Mutations in a nanobody designed against ribosomal protein bL21

The target is bL21, a protein of the large subunit of the bacterial ribosome. The site is a set of strands and adjoining loops, with nonpolar side chains interspersed among polar and charged ones.

Target sequence: MYAVVKTGGKQYKVAAGEKLKVEQIPADVGAEITLDQVLAVGAGDQLKVGAPLVSGAAVKATVISHGRHDKVKIFKMRRRKHYQKHQGHRQNYTELRIDSIVA

Starting nanobody sequence: QVQLQESGGGLVQPGGSLRLSCAASGFTSDDLSDSWVRQAPGEGREWVSVIFGAIDLIYYVDSVKGRFTIARDNVKNTLYLLMDSLKSDDTAVYYCAKIAFDYYGRINLYWGQGTQVTVSS

Backbone model:
């Protein structure tokens, strides 16, 4: 059984027991959270497609960690200094363990 | 203005083939899903095939597996359904459907007008 969920502007295919990194969620490590923007739920050969969301469906997850992706920004070697030369954009993420899919 | 326009339907003999097209306009490139949905006379709507392009997930209902192929051309912003080995049970109005963001960033479901497919000898 799997679900297609949307969180933080992105889509993920998730199943119970999986780990994934999503856009940062303001929750403490160890907290239980619910992802309720479920676009679809698949079981065996069947798919329940949301219109636009699957009513009553939710994904239960536990926050494992928070972190930041490093992003490399290439700057041309020019005489002009830009005040933003150390501003490689950092992508904040939250790592989740998927506990269950309620469908 | 967002629009979905189906074409390619028609009358075909059993065992024949059709290619349905759905031209999309006014949508952003951040679509959530693209689908073909059919409705036979006197029946409810049936989700025939779905693409979740961002995660490379494609679904087909069991009755069309191995016969139908869904594809999306991102350059032309067009969704296709290649229908082979057509059976009388495939007779229906076929709708293009898209889950996407509206102007306010909310998730919505959009429908085309439908194209008739009739499989009859």
């Amino acid at each position: 059984m799997y679900a297609v969920v949307k969180t933080g502007g992105k889509q993920y295919k998730v199943a119970a027991g999986e780990k994934l990194k999503v856009e940062q969620i303001p929750a403490d490590v160890g907290a239980e959270i619910t992802l309720d923007q479920v676009l679809a739920v698949g079981a065996g050969d069947q798919l329940k497609v949301g219109a636009p969301l699957v009513s009553g469906a939710a994904v239960k997850a536990t926050v494992i960690s928070h972190g930041r992706h490093d992003k490399v920004k290439i700057f041309k070697m020019r005489r002009r200094k830009h005040y933003q030369k150390h501003q490689g954009h950092r992508q904040n993420y939250t790592e989740l363990r998927i506990d269950s899919i309620v469908a | 203005q967002v629009q979905l326009q189906e074409s390619g339907g028609g009358l075909v003999q059993p065992g024949g083939s059709l290619r349905l097209s759905c031209a999309a306009s006014g949508f952003t490139s951040d679509d959530l899903s693209d689908s073909w949905v059919r409705q036979a006379p006197g029946e409810g709507r049936e989700w025939v095939s779905v693409i979740f392009g961002a995660i490379d997930l494609i679904y087909y209902v069991d009755s069309v597996k191995g016969r139908f192929t869904i594809a999306r051309d991102n350059v032309k912003n067009t969704l296709y359904l290649l229908m082979d080995s057509l059976k009388s049970d495939d007779t229906a109005v076929y709708y293009c459907a898209k889950i996407a963001f509206d102007y306010y960033g909310r998730i919505n479901l959009y429908w085309g007008q439908g194209t008739q497919v009739t499989v009859s000898s």

All structures, and all effects of mutations on binding, are computed rather than measured. Residues are numbered sequentially along each chain, not by an antibody scheme. Each trial modifies the best design so far, called the parent sequence.

In the starting complex, the binder's CDR2 lies across target strands bearing Tyr2, Val4, Leu39 and Ala40, and CDR1 sits by Lys6 and Gln11. CDR3 reaches target Lys6 and the loop around Pro52, while the framework meets target Asp45 and Val49.

The first trial puts tryptophan in place of Phe52 in CDR2, and predicted binding is worse than for the parent sequence. Phenylalanine rests against target Val4, Leu39 and Ala40. Tryptophan keeps Val4 and Ala40 but exchanges Leu39 for Leu47, suggesting that the larger ring sits differently on this nonpolar patch. New contacts elsewhere, with target Lys13 and Asp45, do not compensate.

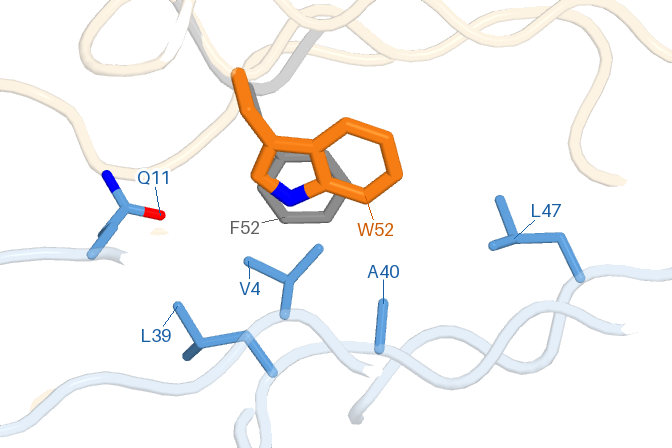
Tryptophan (orange) in place of Phe52 (gray), with target Val4, Gln11, Leu39, Ala40 and Leu47 in blue. Here and below, any dashes link polar atoms that lie close in one sampled model; some don't hold up in repeat predictions, and the text doesn't count them.

In comparison to the parent sequence, the binder carrying methionine in place of Ile55 in CDR2 shows a large loss of predicted affinity. Isoleucine lies against target Val4, Gln11 and Tyr12. The variant cannot be placed reliably on the target, so its contacts are unknown. A compact, branched side chain may fit these strands better than a long, flexible one.

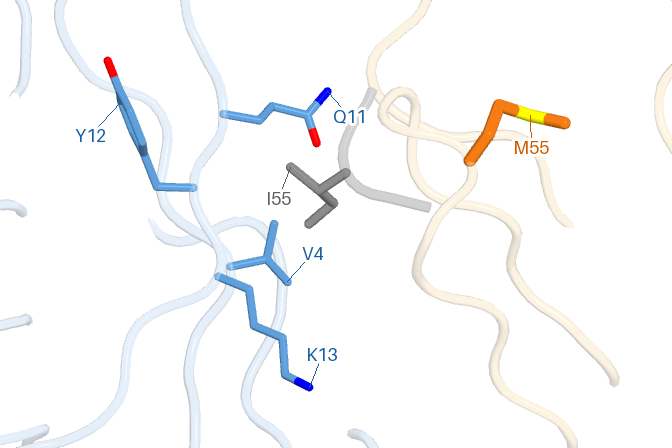
Methionine in place of Ile55, overlaid on the parent's pose, with target Val4, Gln11, Tyr12 and Lys13.

Tyrosine in place of Ala54, also in CDR2, is expected to make the binder inferior to the parent sequence. Alanine only grazes target Gln11, whereas tyrosine settles against it. The added contact does not explain the decline, and alanine stays.

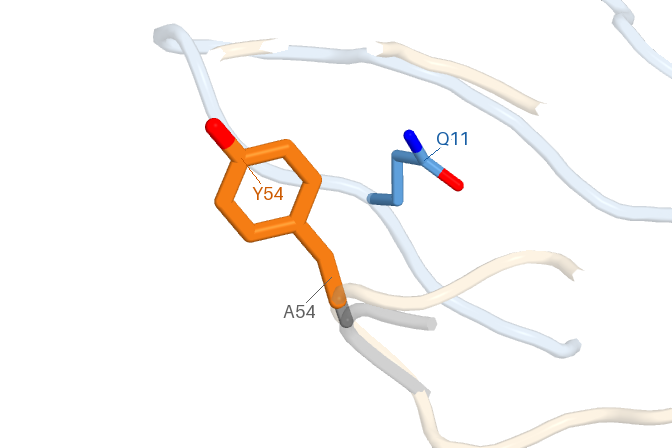
Tyrosine in place of Ala54, with target Gln11.

Phenylalanine in place of Ile99 in CDR3 greatly weakens computed affinity. Isoleucine makes a nonpolar contact with the ring of target Pro52, and no dependable arrangement of the complex emerges for the variant. A rigid aromatic ring may be hard to accommodate beside this loop.

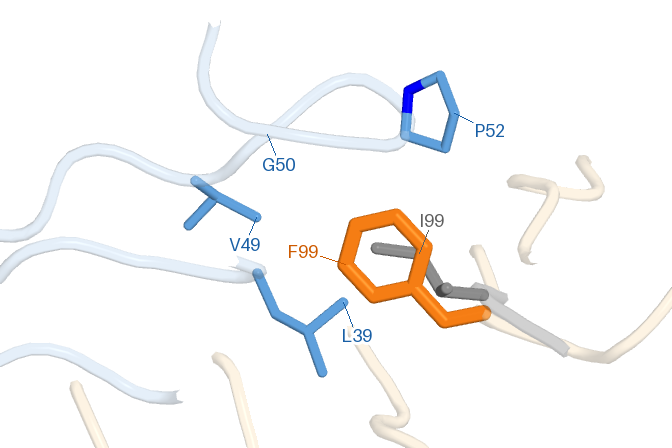
Phenylalanine in place of Ile99, with target Leu39, Val49, Gly50 and Pro52.

The effect of phenylalanine in place of Leu57 in CDR2 is to raise predicted affinity. Leucine touches target Tyr2, while phenylalanine reaches Val4 and Lys13 as well. Its broad face plausibly covers more of the surface formed by the tyrosine ring, the valine and the hydrocarbon stem of the lysine. Phe57 enters the parent sequence.

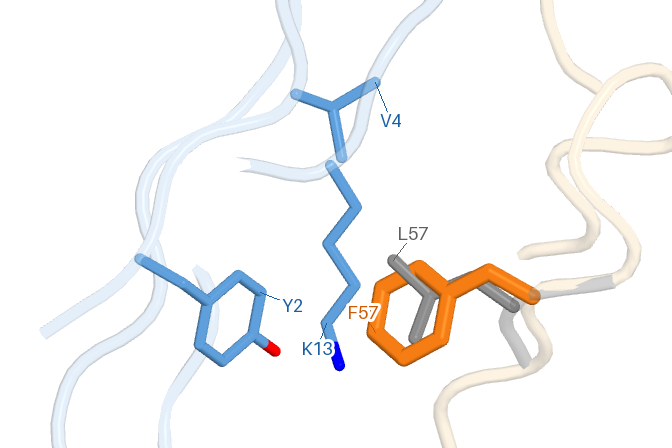
Phenylalanine in place of Leu57, with target Tyr2, Val4 and Lys13.

With arginine in place of Leu32 in CDR1, modelled binding is far worse than for the parent sequence. Leucine lies against target Lys6 and Leu39 and forms a backbone hydrogen bond to Gln11. Arginine retains only a glancing contact with Gln11, perhaps because its positive charge is unwelcome beside Lys6. Contacts gained elsewhere, with target Leu47 and Leu53, do not offset the loss.

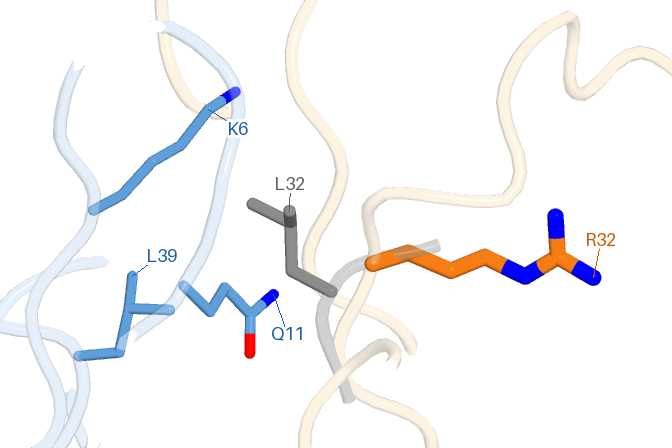
Arginine in place of Leu32, with target Lys6, Gln11 and Leu39.

Relative to the parent sequence, a binder with isoleucine in place of Phe57 in CDR2 and tyrosine in place of Phe101 in CDR3 shows a large drop in predicted affinity. Isoleucine keeps target Lys13 but loses Tyr2 and Val4. At position 101, a hydrogen bond to target Lys6 replaces packing against it. Loss of the ring at 57 is a plausible cause, but the two effects are not separated, and neither mutation is kept.

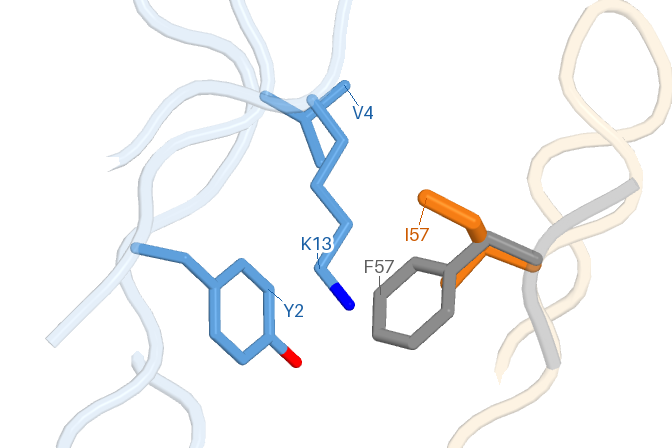
Isoleucine in place of Phe57, with target Tyr2, Val4 and Lys13.

Glutamate in place of Gly53 in CDR2, together with alanine in place of Leu109 in CDR3, is predicted to make the binder superior to the parent sequence. Neither residue at 53 has a persistent contact with the target. Alanine at 109 touches target Ala51 and Pro52, as leucine does. The contacts do not account for the gain or assign it to either mutation, and both are carried forward.

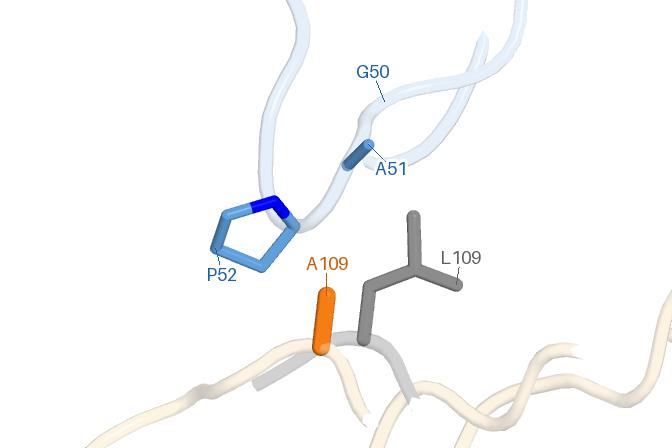
Alanine in place of Leu109, with target Gly50, Ala51 and Pro52.

Tyrosine in place of Leu32 in CDR1 weakens predicted affinity. Both residues lie against target Lys6, Gln11 and Leu39 and make the backbone hydrogen bond to Gln11. The larger ring finds no new partner, and the unchanged contacts leave the decline unexplained.

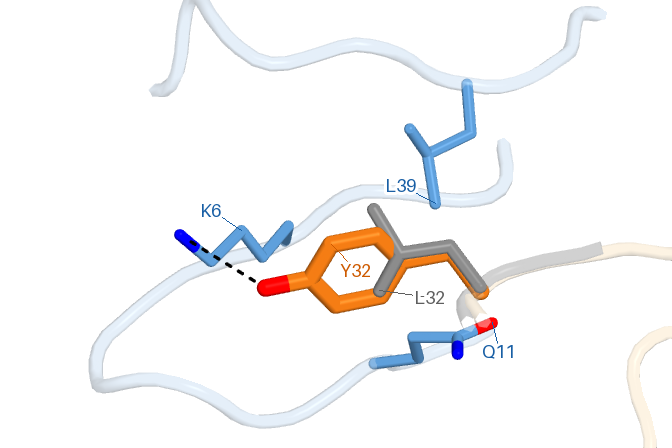
Tyrosine in place of Leu32, with target Lys6, Gln11 and Leu39.

The joint effect of valine in place of Ile55 in CDR2 and tyrosine in place of Phe101 in CDR3 is to keep computed affinity about the same. Valine retains target Gln11 and trades Val4 for Tyr12 and Lys13. Tyrosine stays against target Lys6 and adds a hydrogen bond to it. Elsewhere, binder Ala54 gains target Gln11, while binder Phe57 and Tyr59 lose target Val4 and Gln46, respectively. Gains and losses may cancel, and the parent sequence stands.

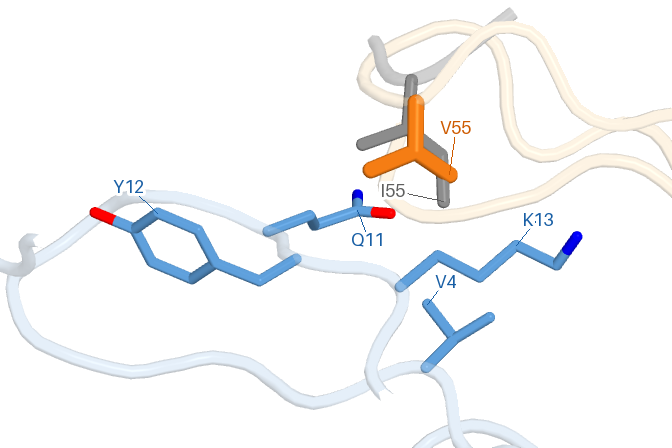
Valine in place of Ile55, with target Val4, Gln11, Tyr12 and Lys13.

With tryptophan in place of Ala109 in CDR3, predicted binding is worse than for the parent sequence. Both side chains meet target Ala51 and Pro52, so the contacts give no direct explanation. As leucine also reaches just these residues, the loop appears to offer little to extra bulk at this position.

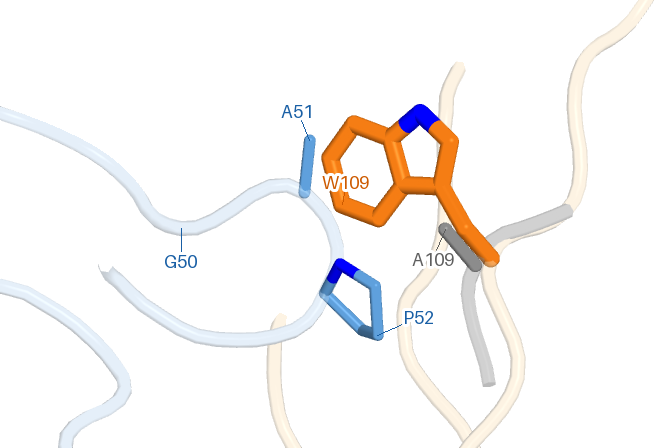
Tryptophan in place of Ala109, with target Gly50, Ala51 and Pro52.

Compared with the parent sequence, the binder carrying tryptophan in place of Ile107 in CDR3 shows a loss of modelled affinity. Tryptophan preserves isoleucine's contacts with target Pro52 and Leu53 and adds Leu39, but binder Ala109 loses touch with Pro52. The large ring may gain its extra reach by unseating a neighbor.

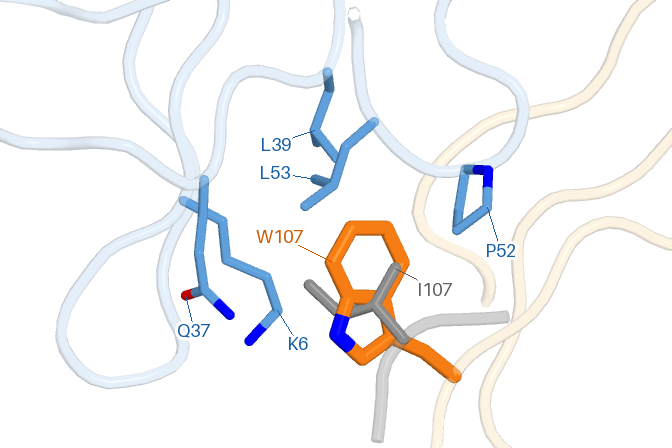
Tryptophan in place of Ile107, with target Leu39, Pro52 and Leu53.

Proline in place of Asp30 in CDR1, combined with arginine in place of Ile99 in CDR3, is expected to leave binding on par with the parent sequence. Position 30 has no lasting target contact in either form. Arginine extends the contact with target Pro52 to Leu39 and Gly50, and hydrogen bonds to the backbone of each. Meanwhile, binder Leu32 loses target Leu39 and binder Ile107 loses target Pro52. These losses and the cost of burying a charge may balance the new bonds. Neither mutation is retained.

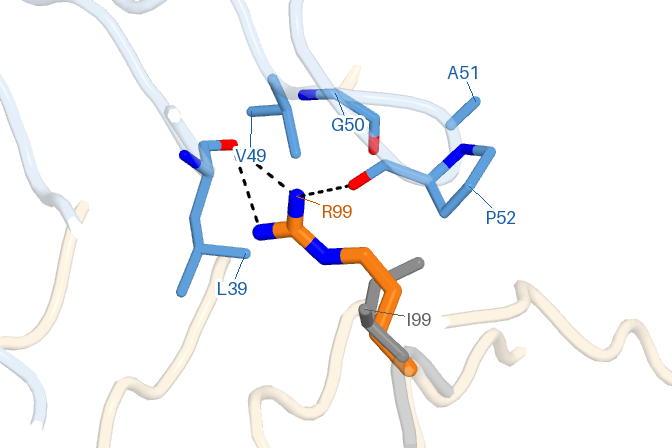
Arginine in place of Ile99, with target Leu39, Gly50 and Pro52.

Glutamate in place of Phe101 in CDR3 improves predicted affinity. Phenylalanine leans on target Lys6, whereas glutamate forms a salt bridge with it. Pairing with the lysine's charge appears to be worth more than covering its side chain, even though binder Ile107 loses contact with target Pro52. Glu101 joins the parent sequence.

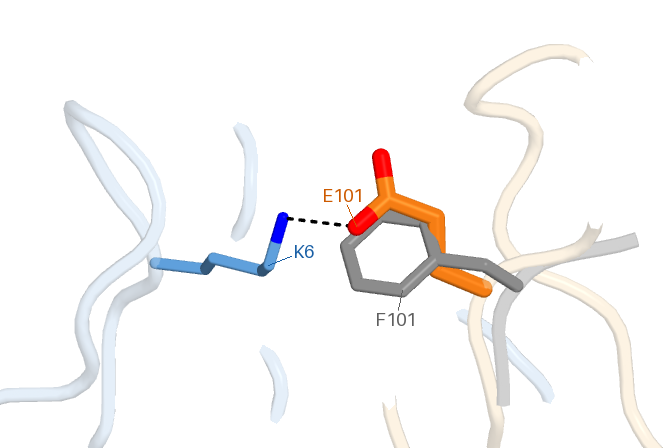
Glutamate in place of Phe101, with target Lys6.

The effect of serine in place of Asp31 in CDR1 is to leave predicted affinity essentially unchanged. Both residues merely brush target Gln11, consistent with a peripheral position where the charge matters little. Asp31 remains.

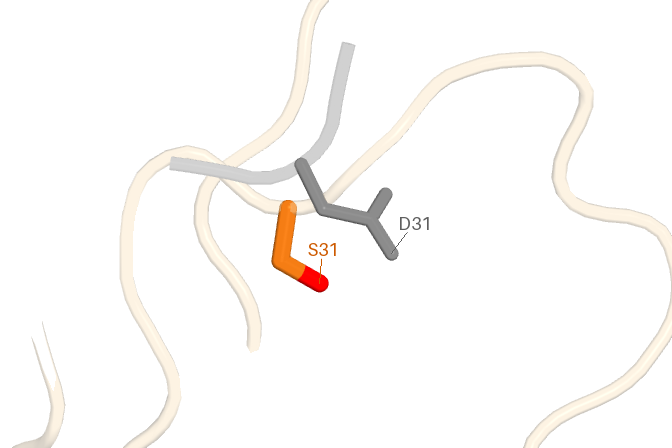
Serine in place of Asp31, with no target residue near enough to be drawn.

With aspartate in place of Leu32 in CDR1, computed binding is roughly equivalent to that of the parent sequence. Aspartate gives up target Leu39 but keeps the contact with Lys6 and the backbone hydrogen bond to Gln11. It adds a salt bridge to Lys6 and a further hydrogen bond to Gln11, while binder Ile107 picks up Leu39. Polar interactions seem to substitute for the lost nonpolar contact without surpassing it, and Leu32 is kept.

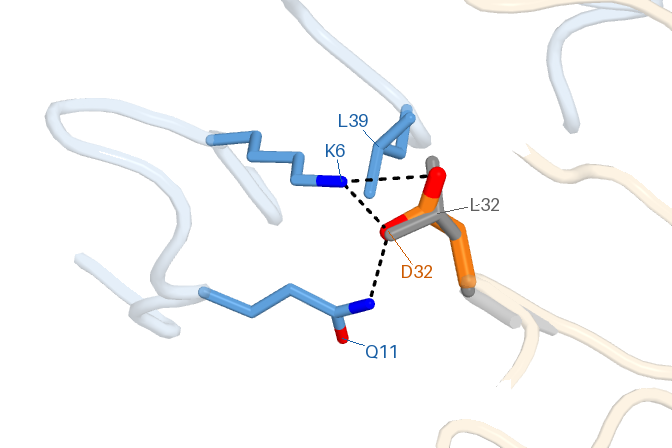
Aspartate in place of Leu32, with target Lys6, Gln11 and Leu39.

Threonine in place of Asp31 in CDR1, along with aspartate in place of Ile55 in CDR2, is predicted to make the binder inferior to the parent sequence. Neither new residue holds a steady contact, so position 31 loses its faint touch on target Gln11 and position 55 its packing against Val4 and Gln11. Binder Glu53 and Ala54 gain backbone hydrogen bonds to Gln11, binder Phe52 shifts from target Leu39 to Leu47, and binder Tyr59 loses target Gln46. A charge probably suits the surface around Val4 poorly, although this trial does not isolate that mutation.

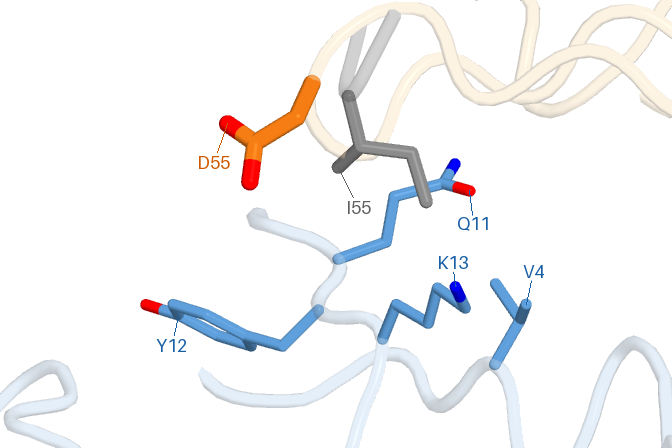
Aspartate in place of Ile55, with target Val4, Gln11, Tyr12 and Lys13.

The best design of the series carries glutamate in place of Gly53, phenylalanine in place of Leu57, glutamate in place of Phe101 and alanine in place of Leu109. Its predicted binding is far better than that of the starting nanobody, and its interface is modelled with confidence.

Final sequence: QVQLQESGGGLVQPGGSLRLSCAASGFTSDDLSDSWVRQAPGEGREWVSVIFEAIDFIYYVDSVKGRFTIARDNVKNTLYLLMDSLKSDDTAVYYCAKIAEDYYGRINAYWGQGTQVTVSS

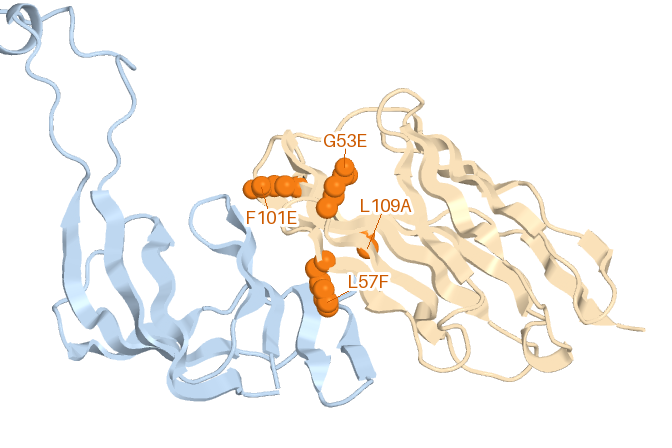
The whole final complex, with the target in pale blue, the binder in pale orange and side chains that differ from the start as orange spheres.

Against this target, the predictions favor nonpolar CDR2 side chains over the strands: Phe52 on target Val4, Leu39 and Ala40, a branched residue such as Ile55 on Val4 and Gln11, and an aromatic Phe57 across Tyr2, Val4 and Lys13. Binder Trp47, Val50 and Tyr59 extend the interface along the target segment from Asp45 to Ala51, although no trial varies them. At target Lys6, the predictions favor an acidic partner at binder position 101, with either leucine or aspartate at 32 maintaining the backbone hydrogen bond to target Gln11. Along the target loop from Ala51 to Leu53, they favor modest aliphatic side chains, namely binder Ile99, Ile107 and Ala109. The advantage of alanine over leucine at 109 is seen only together with Glu53, and arginine at 99 is tolerated alongside Pro30.

The predictions disfavor arginine at 32, methionine and probably aspartate at 55, and probably the loss of the ring at 57. They also disfavor the larger aromatic residues tried at 32, 52, 54, 99, 107 and 109, even where these touch more of the target.